The target is the RNA 2',3'-cyclic phosphodiesterase from Paenibacillaceae.

Target sequence: MSINEDKWRLFIAVPLPPEIKQKLETWCSEQKTRLDFKKWVHTEDYHITVQFLGDTAPGRLDELLAALTRAAKGIIGPLEMEATGIGTFGRPTSPSVLWAGVRGDVAGLESLHSRVTSENRALGFVPEERRFSPHITLARKFREGARLDPAALQTQPDFGRWTADRLVIYRTHMHKRPMYEAVGSALLT

Starting minibinder: DEDEFEAKYEDEVSHLMSELGDNNAELESIFESVAASYKASKSDDPSEYYKRFLKGYRKLVEEREQ

The predicted pose of the binder on its target:
């Protein structure tokens, strides 16, 4: 059977500027020897996901971009964001996800998420998530047989601040590194 | 490829885990169980198995809201 259907896996995200990505990469490179995660996110792929769209016919991209543009116009201007702190999801001693925290104008980011999901609901995209918990994924799948010492995560690194000025629609290429291709964008006005 | 299921869905699952607080490890266990069932089934339709995962997620969300 065909591996590549005529569908694209799409998601909508806030991109990070290169200087934030570089600080994340530097921290991750320093940690790889003591945080034994199997899958480290490529530097170019760091982002804050807003909505997963899933398998989507490419012919729908124009309507999704129009909806993204309407959602972006519904908030007041760009958002002042900060990347700081570290956390995990999954079992505390064998987590499945390592992430960097998001601070700053989180209320503005939550409003943006609400507008994006509302616009896309009219197009038939119903999000599974019921809450928005913004974060930046750094790594996945702590090595089986190892135990994460909770003390390893007690530092609270500061990855910096930026002005988030756009949303991007990304296409996932599951077998490439970096994985994500920008296929559309909208400015926060 | 049997790892293709996990690669296809793990990003979305991570975000669903972010919503569950203390229950996110249980959701991870559900995902692992569904992935194993998909691999054992020799199915070429991972979406049916992902629907089973989503059913488990919705159940955990409903329990948390009680």
């Amino acid at each position: 059977m065909s591996i590549n259907e005529d569908k694209w896996r799409l998601f909508i995200a806030v991109p990070l500027p290169p200087e934030i990505k570089q600080k994340l990469e530097t921290w991750c490179s320093e940690q790889k020897t003591r945080l034994d995660f199997k899958k480290w996110v490529h530097t170019e792929d760091y982002h804050i996901t807003v909505q997963f769209l899933g398998d989507t016919a490419p012919g729908r991209l124009d309507e999704l971009l129009a909806a993204l543009t309407r959602a972006a116009k519904g908030i007041i201007g760009p958002l002042e964001m900060e990347a700081t702190g570290i956390g995990t999801f999954g079992r505390p001693t064998s987590p499945s996800v390592l992430w960097a925290g998001v601070r700053g104008d989180v209320a503005g980011l939550e409003s943006l998420h609400s507008r994006v999901t509302s616009e896309n609901r009219a197009l038939g995209f119903v999000p599974e998530e019921r809450r928005f918990s913004p974060h930046i994924t750094l790594a996945r799948k702590f090595r089986e047989g190892a135990r994460l010492d909770p003390a390893a995560l007690q530092t609270q690194p500061d990855f910096g601040r930026w002005t988030a000025d756009r949303l991007v629609i990304y296409r996932t290429h599951m077998h490439k590194r970096p994985m994500y291709e920008a296929v559309g964008s909208a400015l926060l006005t | 490829d049997e790892d293709e299921f996990e690669a296809k869905y793990e990003d979305e699952v991570s975000h669903l885990m972010s919503e569950l607080g203390d229950n996110n490890a249980e959701l991870e266990s559900i995902f692992e169980s569904v992935a194993a069932s998909y691999k054992a089934s020799k199915s070429d339709d991972p979406s049916e198995y992902y629907k089973r995962f989503l059913k488990g997620y919705r159940k955990l969300v409903e329990e948390r809201e009680q």

Every complex described here is a computer model, so the binding outcomes are predictions rather than measurements.

What happens when the binder changes from N to Y at position 24?

It is predicted to bind much worse. N24, in the second helix, donates a hydrogen bond to the backbone of the target's loop residue G90. With tyrosine, the model cannot place the binder reliably, perhaps because a bulky ring cannot replace a short amide so close to the loop. The starting design remains the current lead.

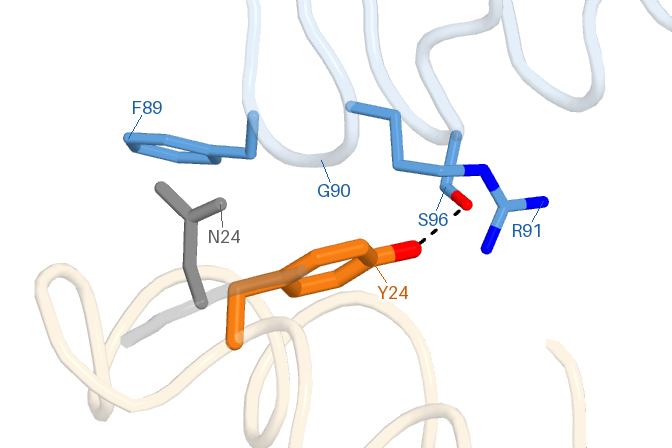
N to Y at position 24 near target F89, G90 and R91, with the old side chain gray, the new one orange and target residues blue. These views use one predicted model apiece and draw its polar contacts as dashes; the text counts only contacts that most of the models share.

What about E to L at position 12, together with E to P at position 32?

Predicted binding is greatly reduced, and no dependable complex emerges. Binder E12 lay against target F52, while binder E32 formed a salt bridge with target R91. Proline removes that charge and may disrupt the second helix, but either mutation could be responsible. Neither is kept.

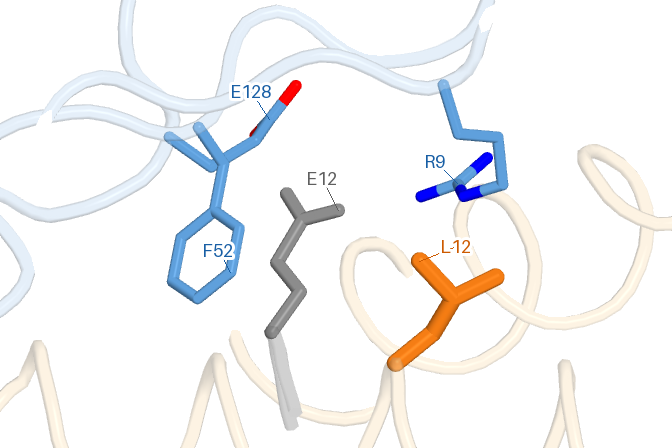
E to L at position 12, overlaid on the earlier design's pose, with target R9, F52 and E128.

How does the design fare with E to N at position 10?

Predicted binding is essentially unchanged. The asparagine gives up the salt bridge to target K39 but still touches target R140 and keeps a backbone hydrogen bond with it. The K39 pairing therefore seems dispensable. The current lead retains E10.

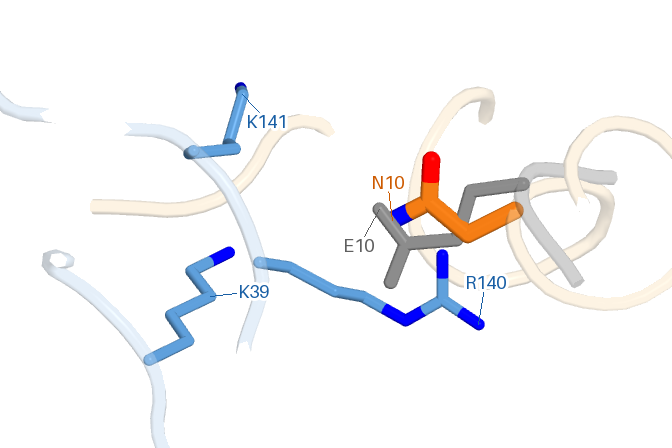
E to N at position 10, beside target K39, R140 and K141.

What does S to I at position 18 do?

The design is about as likely to bind as before, by the model. Serine touched target F89, and the larger isoleucine reaches target H135 as well. Elsewhere, binder H15 gains a hydrogen bond to target T49, while binder E28 and E65 lose bonds to target R91 and R130. These shifts may cancel out, and S18 stays.

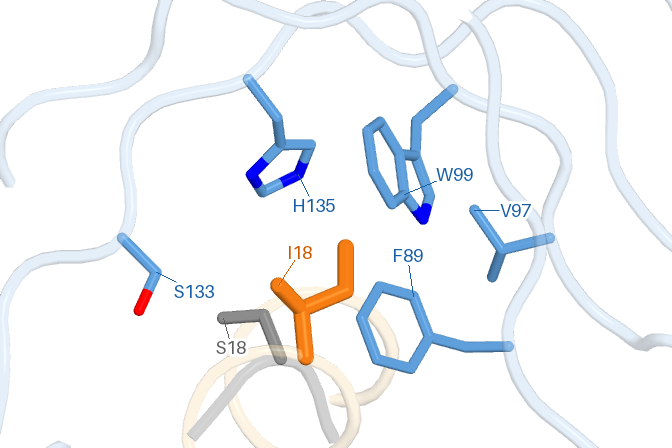
S to I at position 18, among target F89, V97, S133 and H135.

And E to Y at position 12, combined with L to H at position 54?

This design is predicted to bind far worse. In the current lead, E12 rests on target F52, and L54, in the third helix, meets target E128. The variant's placement is too uncertain to show what either new ring does, and both mutations are dropped.

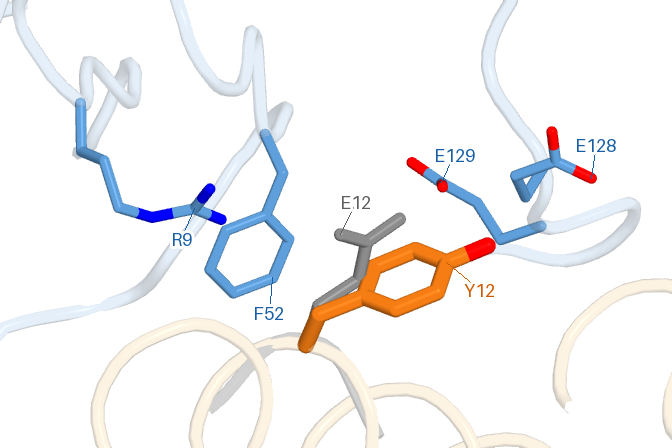
E to Y at position 12, overlaid on the earlier design's pose, near target R9, F52, E128 and E129.

What follows from E to M at position 10 and L to A at position 54?

Predicted binding falls sharply, with no trustworthy arrangement of the two proteins. Methionine cannot pair with target K39, and alanine offers little surface to target E128. Since asparagine lost the K39 bridge harmlessly, that loss alone is an unlikely explanation. The starting design stays ahead.

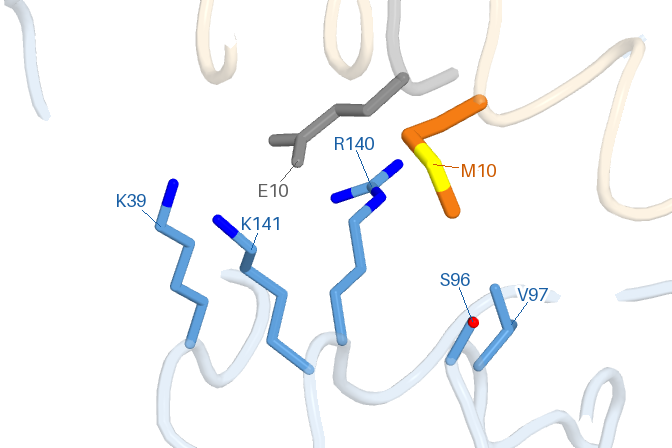
E to M at position 10, with target K39, R140 and K141.

What does L to H at position 54 do by itself?

It leaves predicted binding about the same and is not carried forward. Histidine touches target E128 as leucine did. Binder Y50 gains a hydrogen bond to that glutamate, while binder Y57 and R58 lose their contacts with it. This tolerance suggests that the earlier drop came from tyrosine at position 12, alone or in combination with the histidine.

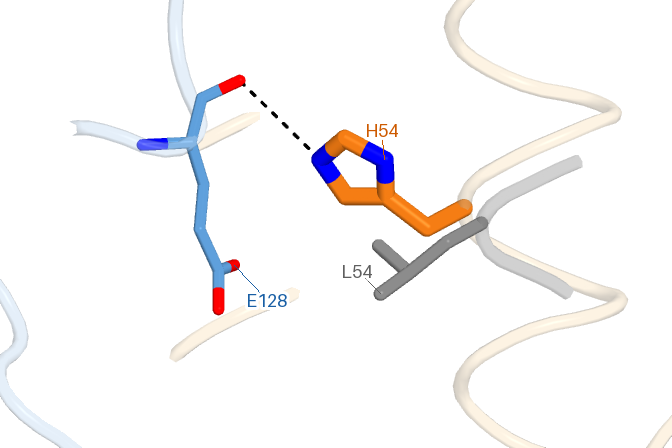
L to H at position 54, next to target E128.

What is the effect of S to E at position 14?

Predicted binding is improved. Serine, in the first helix, only hydrogen-bonded to target R140. Glutamate forms a salt bridge with that arginine, hydrogen-bonds to target H135 and T137, and lies against target F89 and V97. Its length and negative charge appear to suit this patch of strands, even though binder E10 loses its backbone bond with R140. This design becomes the current lead.

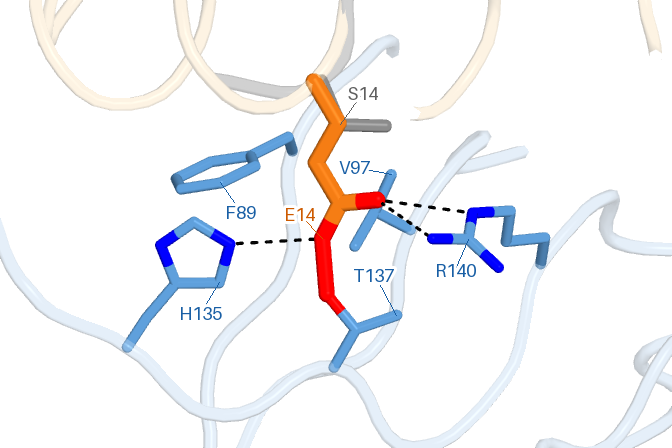
S to E at position 14, surrounded by target F89, V97, H135, T137 and R140.

How about Y to Q at position 9, along with L to R at position 16?

The pair makes the design much less likely to bind, by the model, which finds no convincing complex. Binder Y9 touched target R9, and binder L16 lay against target E128 and E129. Arginine might seem a good partner for those acids, but both mutations give up largely nonpolar surface that may support the fit. Their effects cannot be separated, and neither is kept.

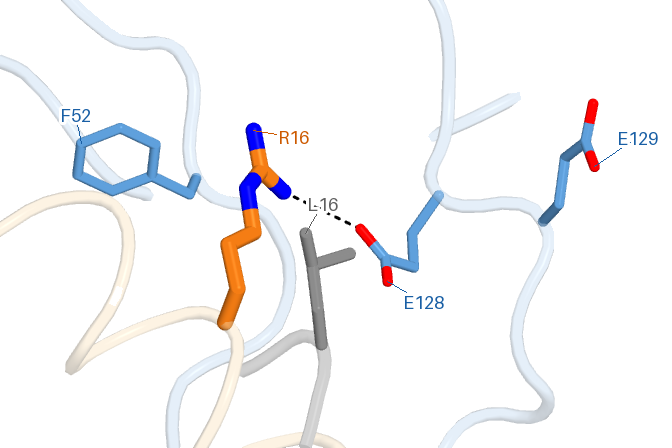
L to R at position 16, near target F52, E128 and E129.

Where do E to Q at position 14 and L to Y at position 54 take the design?

Predicted binding is heavily reduced. Glutamine lacks the charge that paired E14 with target R140, and tyrosine adds bulk where L54 met target E128. With the binder's position unresolved, either could be the cause. The current lead stands.

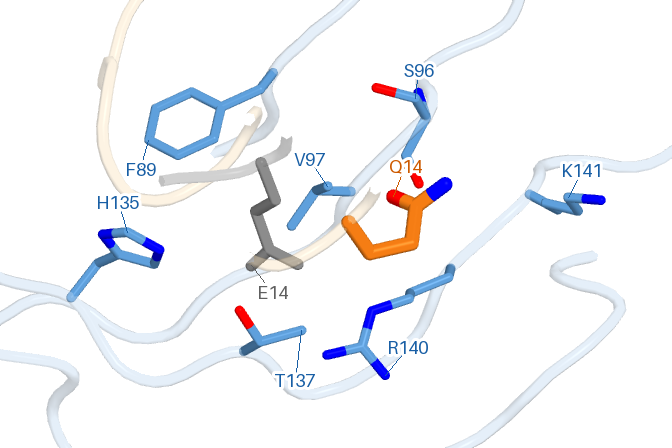
E to Q at position 14, with target V97, H135, T137 and R140.

What comes of K to R at position 8?

There is no appreciable change in predicted binding. Like lysine, arginine forms a salt bridge with target D55, touches target M174 and makes a backbone hydrogen bond with target R9. It also still puts a positive charge beside that target arginine. The mutation is not adopted.

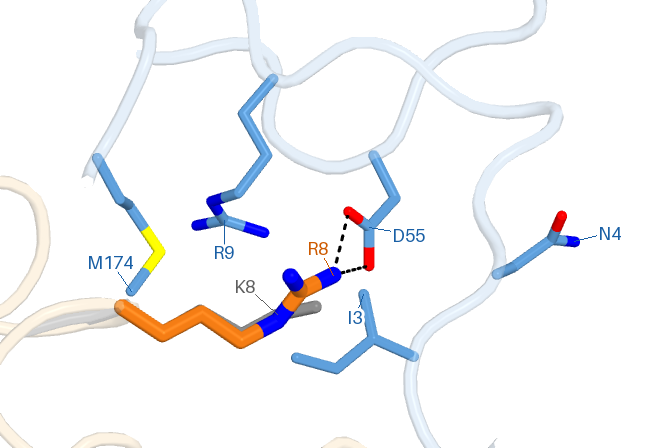
K to R at position 8, beside target R9, D55 and M174.

What about K to Y at position 8, with E to Q at position 28?

The design is predicted to bind better. Tyrosine trades the salt bridge with target D55 for side-chain hydrogen bonds to D55 and R9, stays against M174, and removes the like-charge pairing with R9. In the second helix, Q28 keeps the glutamate's hydrogen bond to the backbone of target R91, adds one to target S94, and nestles against G90, R91 and S96. Either mutation could account for the gain, and both enter the current lead.

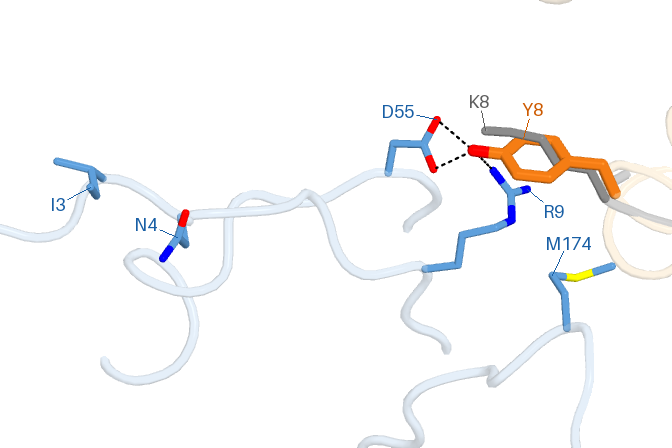
K to Y at position 8, near target R9, D55 and M174.

What happens with Y to V at position 8 and E to Q at position 14?

Predicted binding is reduced. Valine touches target M1 and R9, but loses the tyrosine's hydrogen bonds and its contact with M174. Q14 stays against target V97 and T137, though its salt bridge to R140 becomes a hydrogen bond. Both losses plausibly contribute, so Y8 and E14 remain.

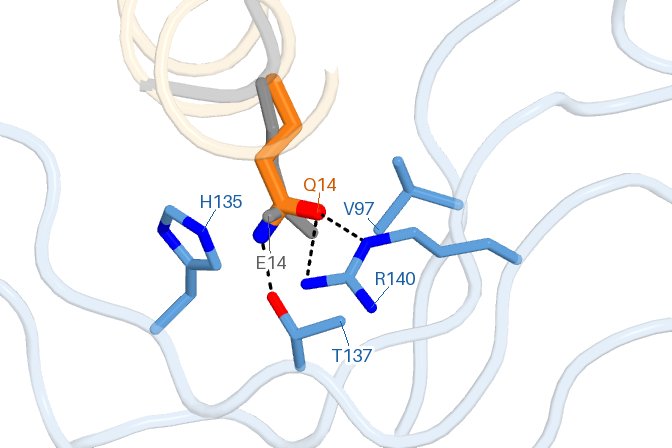
E to Q at position 14, among target V97, H135, T137 and R140.

How does the binder respond to Y to E at position 8 and A to D at position 25?

It is predicted to bind much worse. E8 retains the backbone bond with target R9 and touches M174, but loses the side-chain hydrogen bonds and brings a negative charge near target D55. D25 touches target R91 as alanine did, without forming a salt bridge. The contacts only partly explain so large a drop, and neither mutation is kept.

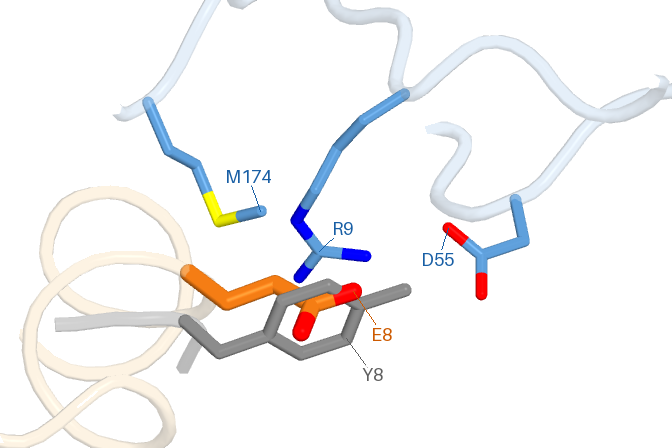
Y to E at position 8, with target R9, D55 and M174.

And E to D at position 6, together with E to S at position 19?

Predicted binding holds roughly steady. The shorter D6 still forms a salt bridge with target K141. S19 touches target E129 and R131 but loses the glutamate's hydrogen bonds to the backbone of R130 and R131, while binder E10 gains a salt bridge with target R140. The current lead is retained.

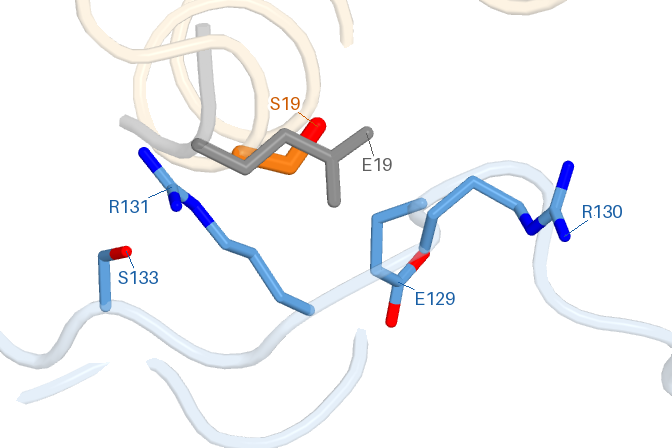
E to S at position 19, beside target E129, R130, R131 and S133.

Which design comes out best overall?

It carries S to E at position 14, K to Y at position 8 and E to Q at position 28. It is predicted to bind better than the starting design, and its interface is modeled with confidence.

Final sequence: DEDEFEAYYEDEVEHLMSELGDNNAELQSIFESVAASYKASKSDDPSEYYKRFLKGYRKLVEEREQ

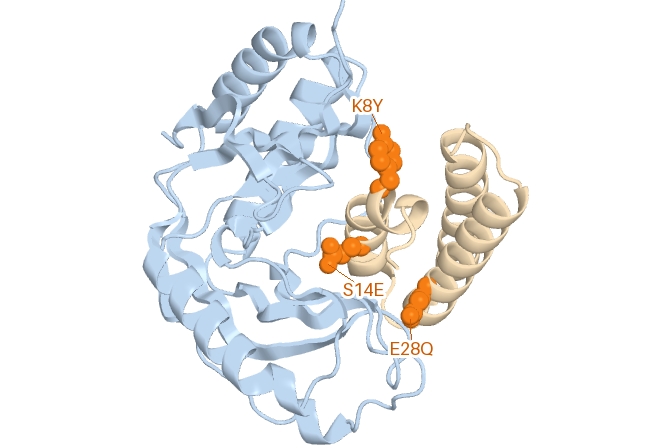
The final complex, with the target pale blue, the binder pale orange and the side chains that differ from the start as orange spheres.

What does this target want from a binder?

The predictions favor a first helix that presents acids to target R140, through D11 and especially E14, which also reaches T137. At binder position 8, they favor tyrosine, which hydrogen-bonds to both target R9 and D55, although its benefit appeared only alongside Q28. In the second helix, the amides N24 and Q28 bond to the target's G90 to S94 loop, and E32 pairs with R91. In the third, L54, Y57 and R58 gather around target E128.

The model tolerates D6 with S19, as well as N10, I18 or H54, without a gain. The clearest thing to avoid is tyrosine at position 24. Designs that replace E12 or E14, put valine or glutamate at position 8, put alanine or tyrosine at 54, or carry Q9, M10, R16, D25 or P32 are also predicted to bind worse, though each of these mutations came with a partner that may share the blame.